Scientist: A methionine juts from a helix of the target, a bird A-kinase anchor protein 6-like sequence, into the CDR2 loop of our nanobody binder.

The target is: EFVSKLDELIHWLNEAMETTENWTPPKAETDSLKLYLETHLSFKLNVDSHCALKEAVVEEGRQLLELIVSQKSGLKDMLQMIASQWKELQRQIKRQHSWILRALDIIKAEILATDVSAEDEEGTGSPK

The starting nanobody is: EVQLVESGGGLVQAGGSLRLSCVASGISIRGNMMAWYRQPPGNERDWVATIWGGNTRYADSVKGRFTVSRDNAKNTLYLQMNSLEPEDTATYYCWDYPSRIWGQGTLVTVSS

Folding the sequences together gives this model.
């Protein structure tokens, strides 16, 4: 039933958006970043798994709107808000991904600086 | 028990302003899809405005005159109504989508 799908989607979207409100950038530390990335990917997969539900609600809602000539129910604006929230959720996921990429760049730079220093010491004076 | 209690209605002259409040108890309204509806005397209940997270939408008849907002700390939904017209006369209801709870309504009468 359409109402059942709508309820499921709205409840899930509300929980998903609330989760993104607590997000902060990851530490640029290998073990911390690994866990952060695993959580990010798990969340993204959960969101992707709800795409079919979102598409079903939007399509069935659109079909109902063809039967309703009045905007008194607010259904059209509810469907538009669902689309807007879905889009915002995607934006938050992309933002978190960007944070991960920046943290990786910092770790890479730190490793490179350490390796250059270690090579210089070993290359100039290290016995075999 | 979940309850929504509207207040702030009354008699106001055309062109005037009112602010309606909807205080929720028994649930948190943080982030919820919530709406204001109104029922003019002898007519069907009409959608007025919806808020969900930080997003708001308005019926064409009130756009630019009404503002919906939410104070999560006070667990309260607001409707600021400006430039009121006699056609805005109605009982205004607060609605919380997740709980399906309506308030009892607050009457707004706009005299010409």
């Amino acid at each position: 039933e359409f109402v059942s799908k709508l309820d499921e989607l709205i409840h899930w979207l509300n929980e998903a958006m609330e989760t993104t409100e607590n997000w902060t950038p990851p530490k640029a530390e290998t073990d911390s970043l690994k866990l952060y990335l695993e959580t990010h990917l798990s969340f993204k997969l959960n969101v992707d798994s709800h795409c079919a539900l979102k598409e079903a609600v939007v399509e069935e809602g659109r079909q109902l709107l063809e039967l309703i000539v009045s905007q008194k129910s607010g259904l059209k604006d509810m469907l538009q808000m669902i689309a807007s929230q879905w889009k915002e959720l995607q934006r938050q996921i992309k933002r978190q991904h960007s944070w991960i990429l920046r943290a990786l760049d910092i770790i890479k730079a730190e490793i490179l600086a350490t390796d250059v220093s270690a090579e210089d010491e070993e290359g100039t004076g290290s016995p075999k | 028990e979940v309850q929504l209690v509207e207040s702030g209605g009354g008699l106001v002259q055309a062109g005037g302003s009112l602010r309606l409040s909807c205080v929720a108890s028994g649930i948190s309204i943080r982030g919820n899809m919530m709406a204001w509806y109104r029922q003019p005397p002898g007519n069907e209940r009409d959608w007025v405005a919806t808020i969900w997270g930080g997003n708001t939408r308005y019926a064409d008849s009130v756009k630019g005159r009404f503002t919906v907002s939410r104070d999560n700390a006070k667990n309260t939904l607001y409707l600021q109504m400006n430039s009121l017209e006699p056609e805005d006369t109605a009982t205004y209801y607060c609605w919380d989508y997740p709980s399906r709870i309506w308030g009892q309504g607050t009457l707004v009468t706009v005299s010409s």

Colleague: That is the target's Met81, numbering each chain sequentially rather than by an antibody scheme. All the structures and outcomes here are computed, not measured.

Scientist: Take N32M. The binder's Asn32, in CDR1, only grazes target Asn14. Does this replacement undermine the starting design?

Colleague: Yes, predicted binding weakens. Methionine also just brushes Asn14, so the contacts don't explain the loss. The start remains our working design.

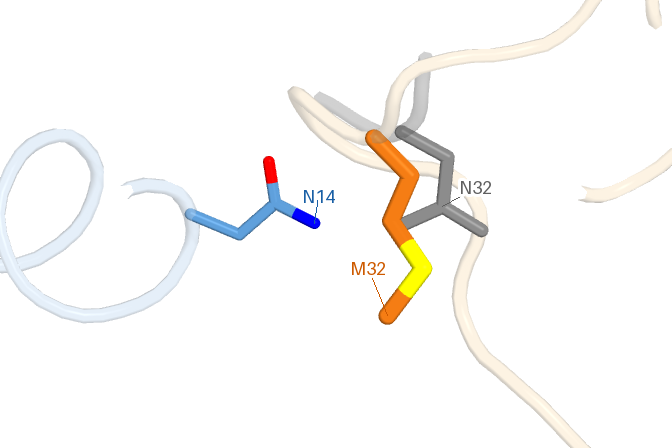
N32M beside target Asn14, with the old side chain gray, the new one orange and target residues blue. Each close-up shows one of several predicted models, with close polar atoms joined by dashes; some don't hold up in repeat predictions, and the text doesn't count them.

Scientist: Next come R30Y and M33F in CDR1. Arg30 forms a salt bridge with target Glu18, and Met33 lies against target Ile10 and Met78. Would you keep this variant or drop it?

Colleague: Drop it; predicted binding suffers badly. No reliable bound arrangement emerges, and the two replacements can't be judged separately here.

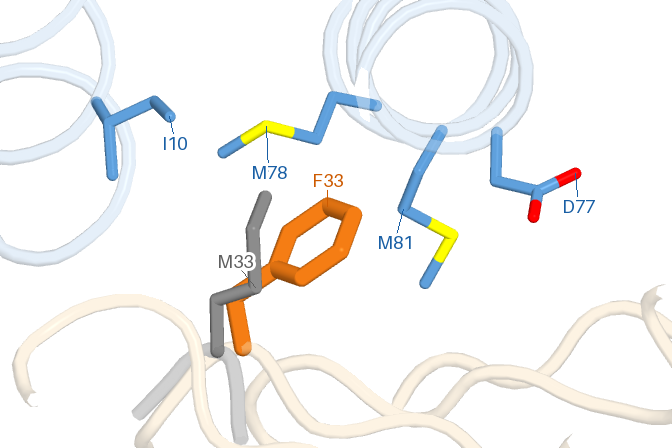
M33F with target Ile10, Asp77, Met78 and Met81.

Scientist: Thr50, in CDR2, touches target Met81. Does T50F leave binding better or worse?

Colleague: Better, by prediction, so it enters the working design. The ring reaches target Gly74, Asp77 and Met78 as well as Met81. It probably fills space that threonine left empty, outweighing the loss of binder Arg30's salt bridge.

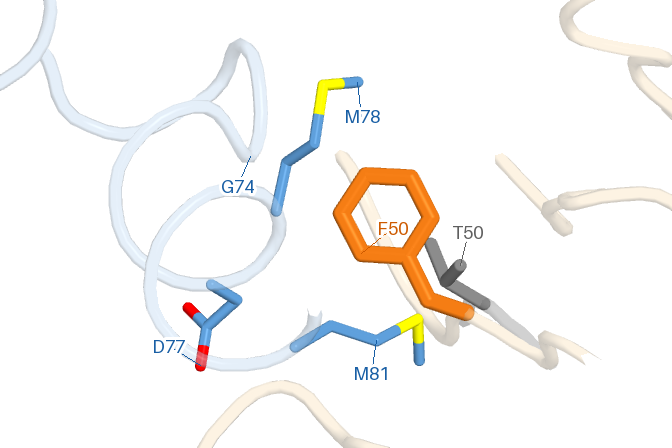
T50F with target Gly74, Asp77, Met78 and Met81.

Scientist: Now W52F with G54R, both in CDR2. Trp52 covers target Ile10, Leu13, Met81, Ile82 and Gln85 and hydrogen-bonds to Asn14; Gly54 has no lasting contact. Can this variant out-bind the working design?

Colleague: It is predicted to, and both replacements carry forward. Phe52 gives up Ile82, rests against Asn14 and gains a backbone hydrogen bond with Gln85, while Arg54 skims target Glu21. Binder Asn32 and the Arg30 backbone now hydrogen-bond to Asn14. The smaller ring may let CDR1 settle, but neither replacement can take sole credit.

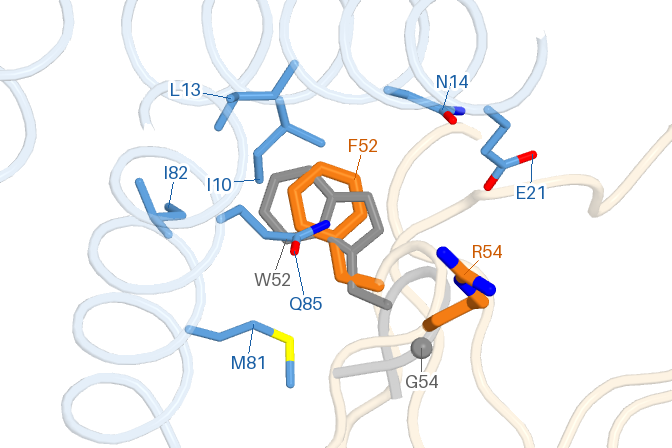
W52F and G54R with target Ile10, Leu13, Asn14, Glu21, Met81 and Gln85.

Scientist: With Asn32 now hydrogen-bonded to target Asn14, does N32M raise, lower or preserve binding?

Colleague: It roughly preserves predicted binding, and Asn32 stays. Methionine lies against target Ile10, His11 and Asn14, and binder Gly31 gains a backbone bond to Asn14, perhaps offsetting the lost one. The same replacement can fare differently in new surroundings.

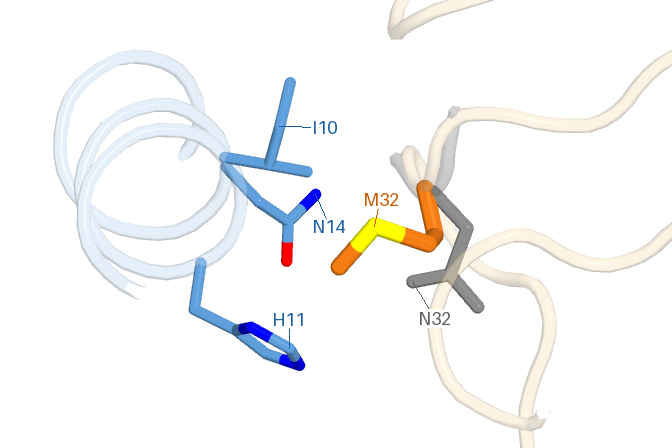
N32M with target Ile10, His11 and Asn14.

Scientist: Tyr97, in CDR3, lies against target Leu6, Asp7, Ile10 and Met78 and hydrogen-bonds to Asp7. Does Y97F undermine the working design?

Colleague: Yes, modelled binding falls, so Tyr97 stays. Phenylalanine has the same neighbors but no hydroxyl to offer Asp7, suggesting that this hydrogen bond matters.

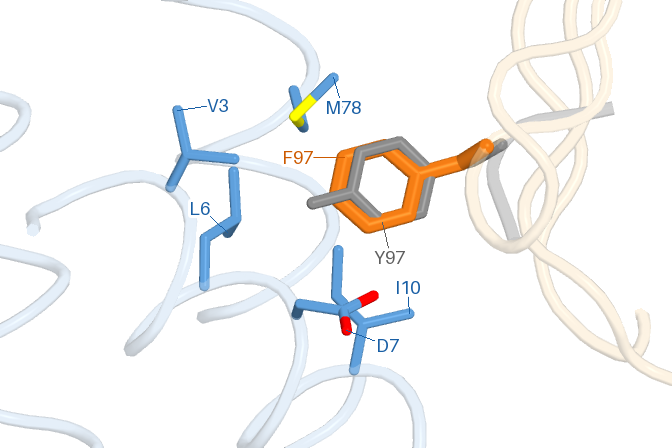
Y97F with target Leu6, Asp7, Ile10 and Met78.

Scientist: Phe52 spans target Ile10, Leu13, Asn14, Met81 and Gln85. Would you keep F52A or drop it?

Colleague: Drop it; predicted binding falls sharply. Alanine retains only Met81 and the backbone bond with Gln85, and binder Arg30 and Asn32 lose their bonds to Asn14. A methyl group seems far too small to bridge this hydrophobic patch.

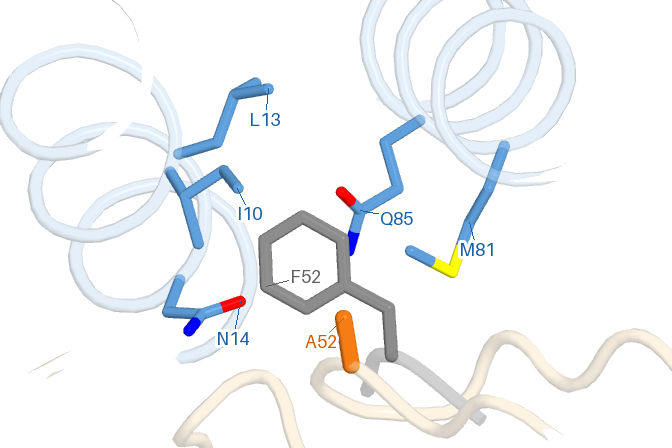
F52A with target Ile10, Leu13, Asn14, Met81 and Gln85.

Scientist: F52K alters that same ring, alongside R57Y in CDR2. Arg57 touches target Met81, forms a salt bridge with Asp77 and hydrogen-bonds to Gln80. Is the pair better or worse?

Colleague: Far worse in the prediction, with no dependable placement on the target, so we discard it. Lysine's charge plausibly suits the hydrophobic patch poorly, though tyrosine may contribute.

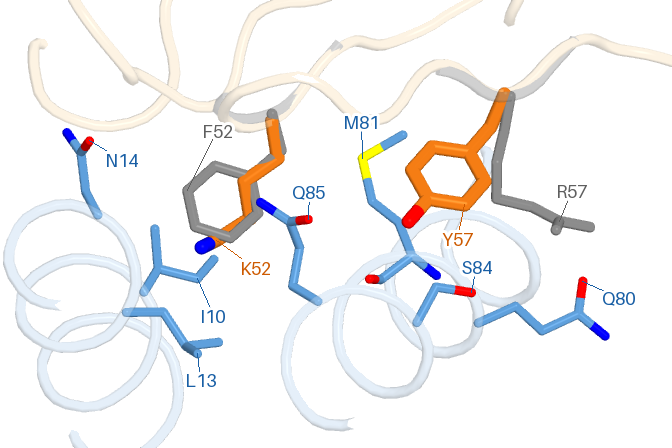
F52K and R57Y, laid onto the working design's pose, with target Ile10, Leu13, Gln80 and Met81.

Scientist: Phe50 covers target Gly74, Asp77, Met78 and Met81, with Phe52 also on Met81. Can F50L with F52T out-bind the working design?

Colleague: No, its computed binding falls far short. Leu50 reaches only the methionines, and Thr52 only Met81 and Gln85. Shrinking both probably leaves the interface underfilled.

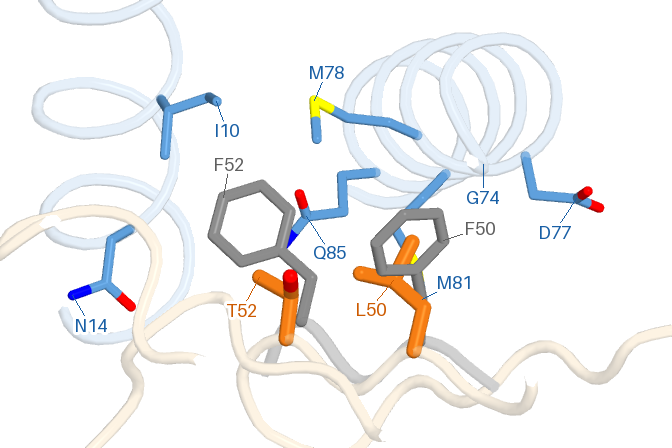
F50L and F52T with target Ile10, Gly74, Met78, Met81 and Gln85.

Scientist: F52I puts a branched hydrophobic side chain where the ring meets target Ile10, Leu13 and Met81. Does it raise, lower or preserve binding?

Colleague: It lowers predicted binding, so Phe52 stays. Isoleucine touches just Asn14 and Met81, and a new salt bridge from binder Arg54 to target Glu21 doesn't compensate. The patch seems to need reach as well as hydrophobicity.

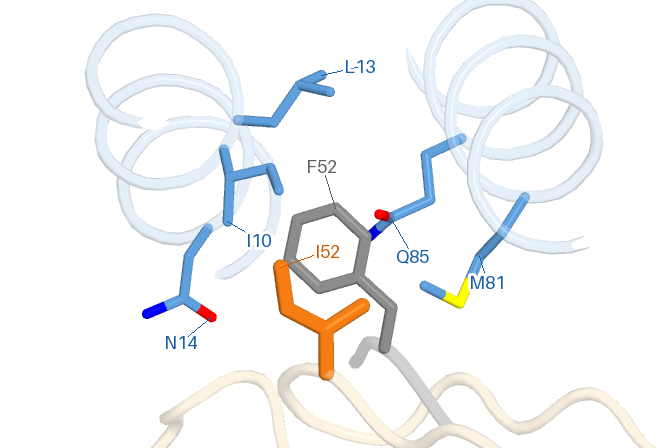
F52I with target Ile10, Leu13, Asn14, Met81 and Gln85.

Scientist: Back to Tyr97, with its ring by target Met78 and its hydrogen bond to Asp7. Does Y97W undermine the working design?

Colleague: Yes, expected binding declines. Tryptophan keeps target Leu6 and Ile10 but loses Asp7 and Met78, and binder Trp95 also leaves Met78. Tyrosine's size and hydroxyl apparently fit better, and it remains.

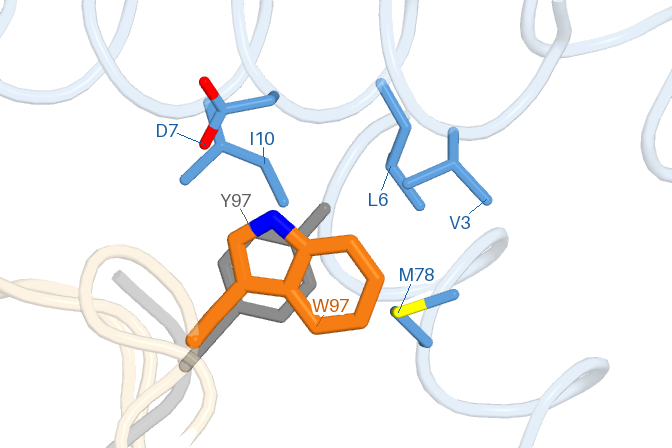
Y97W with target Leu6, Asp7, Ile10 and Met78.

Scientist: Gly31, in CDR1, hardly touches target Asn14. Keep G31D or drop it?

Colleague: Drop it; the predicted loss is large. Aspartate sits near target Glu18, where like charges should repel, and binder Arg30 and Asn32 lose their bonds to Asn14. Giving up glycine's flexibility may hurt too.

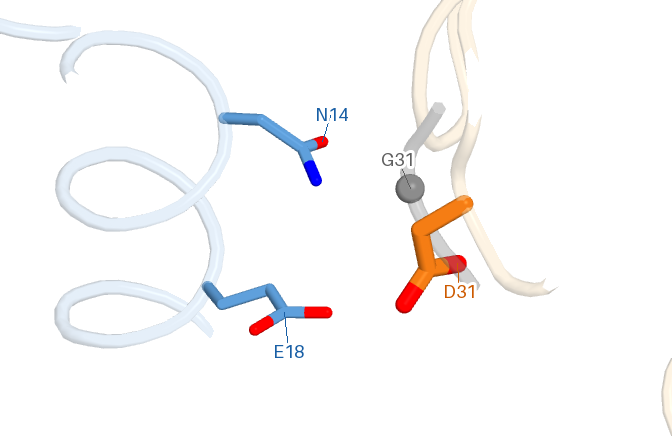
G31D with target Asn14 and Glu18.

Scientist: Phe50 touches the target's acidic Asp77 as well as Gly74, Met78 and Met81. Does F50R leave binding better or worse?

Colleague: Much worse, by prediction, and no credible complex forms. Burying a charge among methionines likely costs more than Asp77 could repay. Phe50 stays.

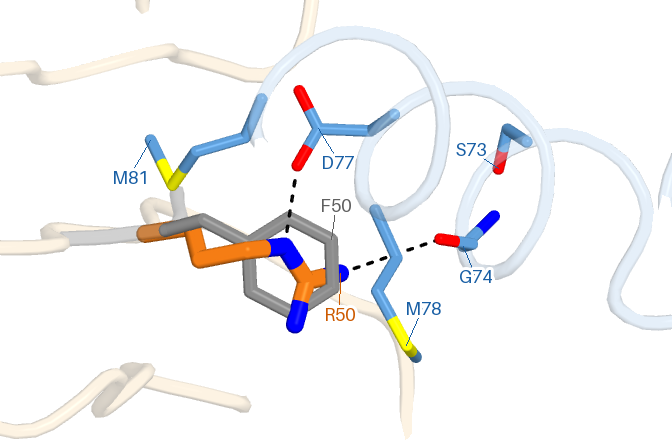
F50R with target Gly74, Asp77, Met78 and Met81.

Scientist: Consider F52T with R57H. Phe52 covers the patch around target Ile10, while Arg57 engages target Asp77, Gln80 and Met81. Can this variant out-bind the working design?

Colleague: No, it is predicted to fall well behind. Thr52 hydrogen-bonds to Asn14 and touches Met81 but leaves Ile10 and Leu13; His57 keeps only Met81. The missing ring could explain much of this, though histidine's share is unknown.

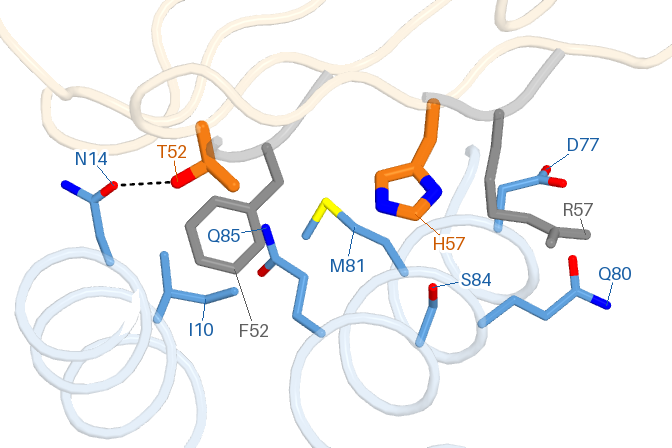
F52T and R57H with target Ile10, Asn14, Asp77, Gln80 and Met81.

Scientist: R57N alone replaces the arginine bonded to target Asp77 and Gln80. Does it raise, lower or preserve binding?

Colleague: It raises predicted binding and joins the working design. Asparagine hydrogen-bonds to Asp77's backbone and still touches Met81. Binder Arg54 pairs with target Glu21, binder Asn55 bonds to target Ser84, and binder Glu44 takes over from Asp46 in the salt bridge to target Lys72. The shorter side chain may allow better overall seating, although Phe50 slips off Met81.

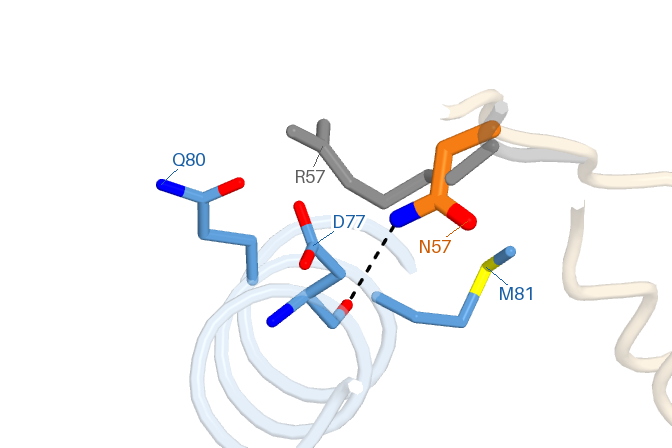
R57N with target Asp77, Gln80 and Met81.

Scientist: Arg30's backbone bonds to target Asn14, and Phe50 rests on target Gly74, Asp77 and Met78. Does R30S with F50T undermine the working design?

Colleague: Yes, severely, according to the prediction, so neither is retained. Ser30 merely grazes Asn14. Thr50 hydrogen-bonds to Asp77 and touches Met81 but abandons Gly74 and Met78. That fits the earlier gain from Phe50, though serine may add to the loss.

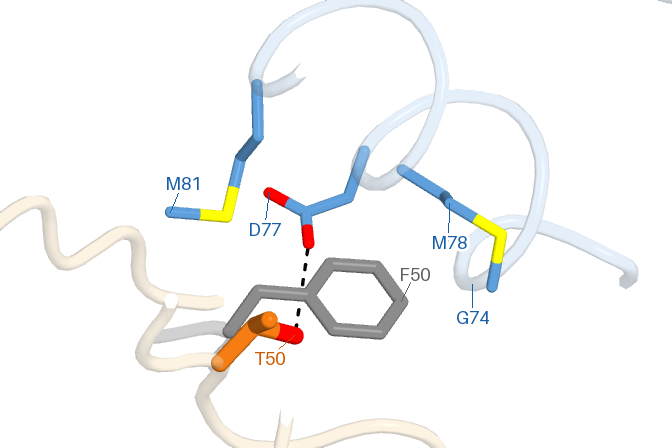
F50T with target Gly74, Asp77, Met78 and Met81.

Scientist: Met33 sits among target Ile10, Met78 and Met81. Would you keep or drop M33F by itself?

Colleague: Drop it; modelled binding suffers greatly. The ring has the same neighbors, so the contacts explain little, though binder Arg30 loses its bond to Asn14. Flexible methionine may fit where a rigid ring cannot.

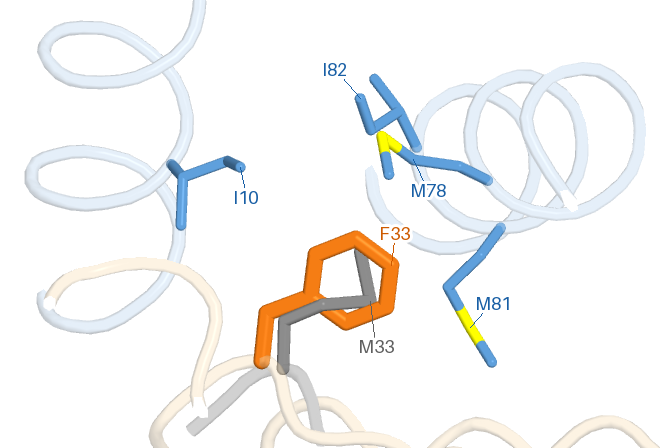
M33F with target Ile10, Met78, Met81 and Ile82.

Scientist: Does G31P, at the glycine that brushes target Asn14, leave binding better or worse?

Colleague: Far worse, as computed. Proline presses against Asn14, but binder Arg30's backbone bond to it disappears. As with aspartate, the loop may need a shape that glycine adopts more easily.

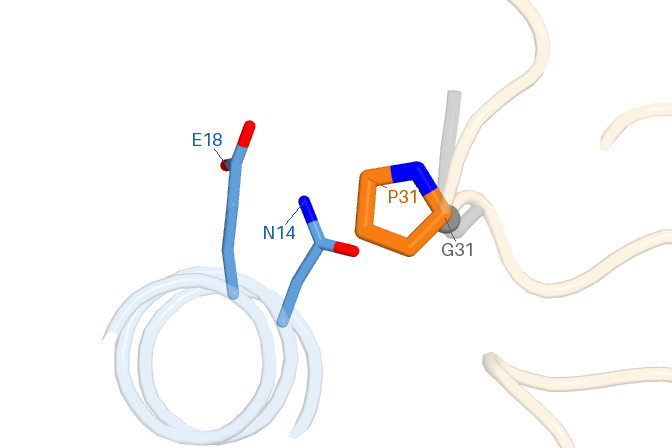
G31P with target Asn14 and Glu18.

Scientist: Which design comes out best overall?

Colleague: The one carrying T50F, W52F, G54R and R57N, with a confidently modelled interface and far better predicted binding than the start.

Its sequence is: EVQLVESGGGLVQAGGSLRLSCVASGISIRGNMMAWYRQPPGNERDWVAFIFGRNTNYADSVKGRFTVSRDNAKNTLYLQMNSLEPEDTATYYCWDYPSRIWGQGTLVTVSS

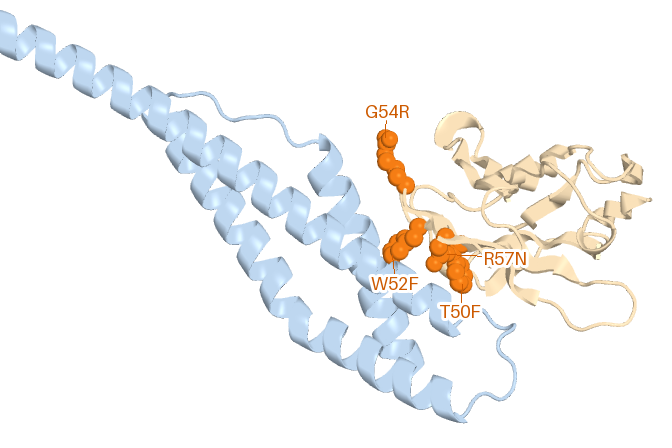
The final complex, with the target pale blue, the binder pale orange and side chains that differ from the start as orange spheres.

Scientist: So what does this target want from a binder?

Colleague: The predictions favor close hydrophobic packing around target Ile10, Met78 and Met81, supplied by phenylalanines at binder positions 50 and 52, flexible Met33 and Trp95. At the rim they favor Tyr97's hydroxyl toward target Asp7, a short polar Asn57 by the backbone of target Asp77, and Gly31 near target Asn14.

The best model also pairs binder Arg54 with target Glu21 and binder Arg100 with target Asp7, while framework Tyr37, Glu44 and Trp47 hold the target loop at Lys72 and Ser73, though no variant isolates these contributions. The predictions argue against small or charged side chains at binder positions 50 and 52, phenylalanine at 33, either other ring tried at 97, and aspartate or proline at 31.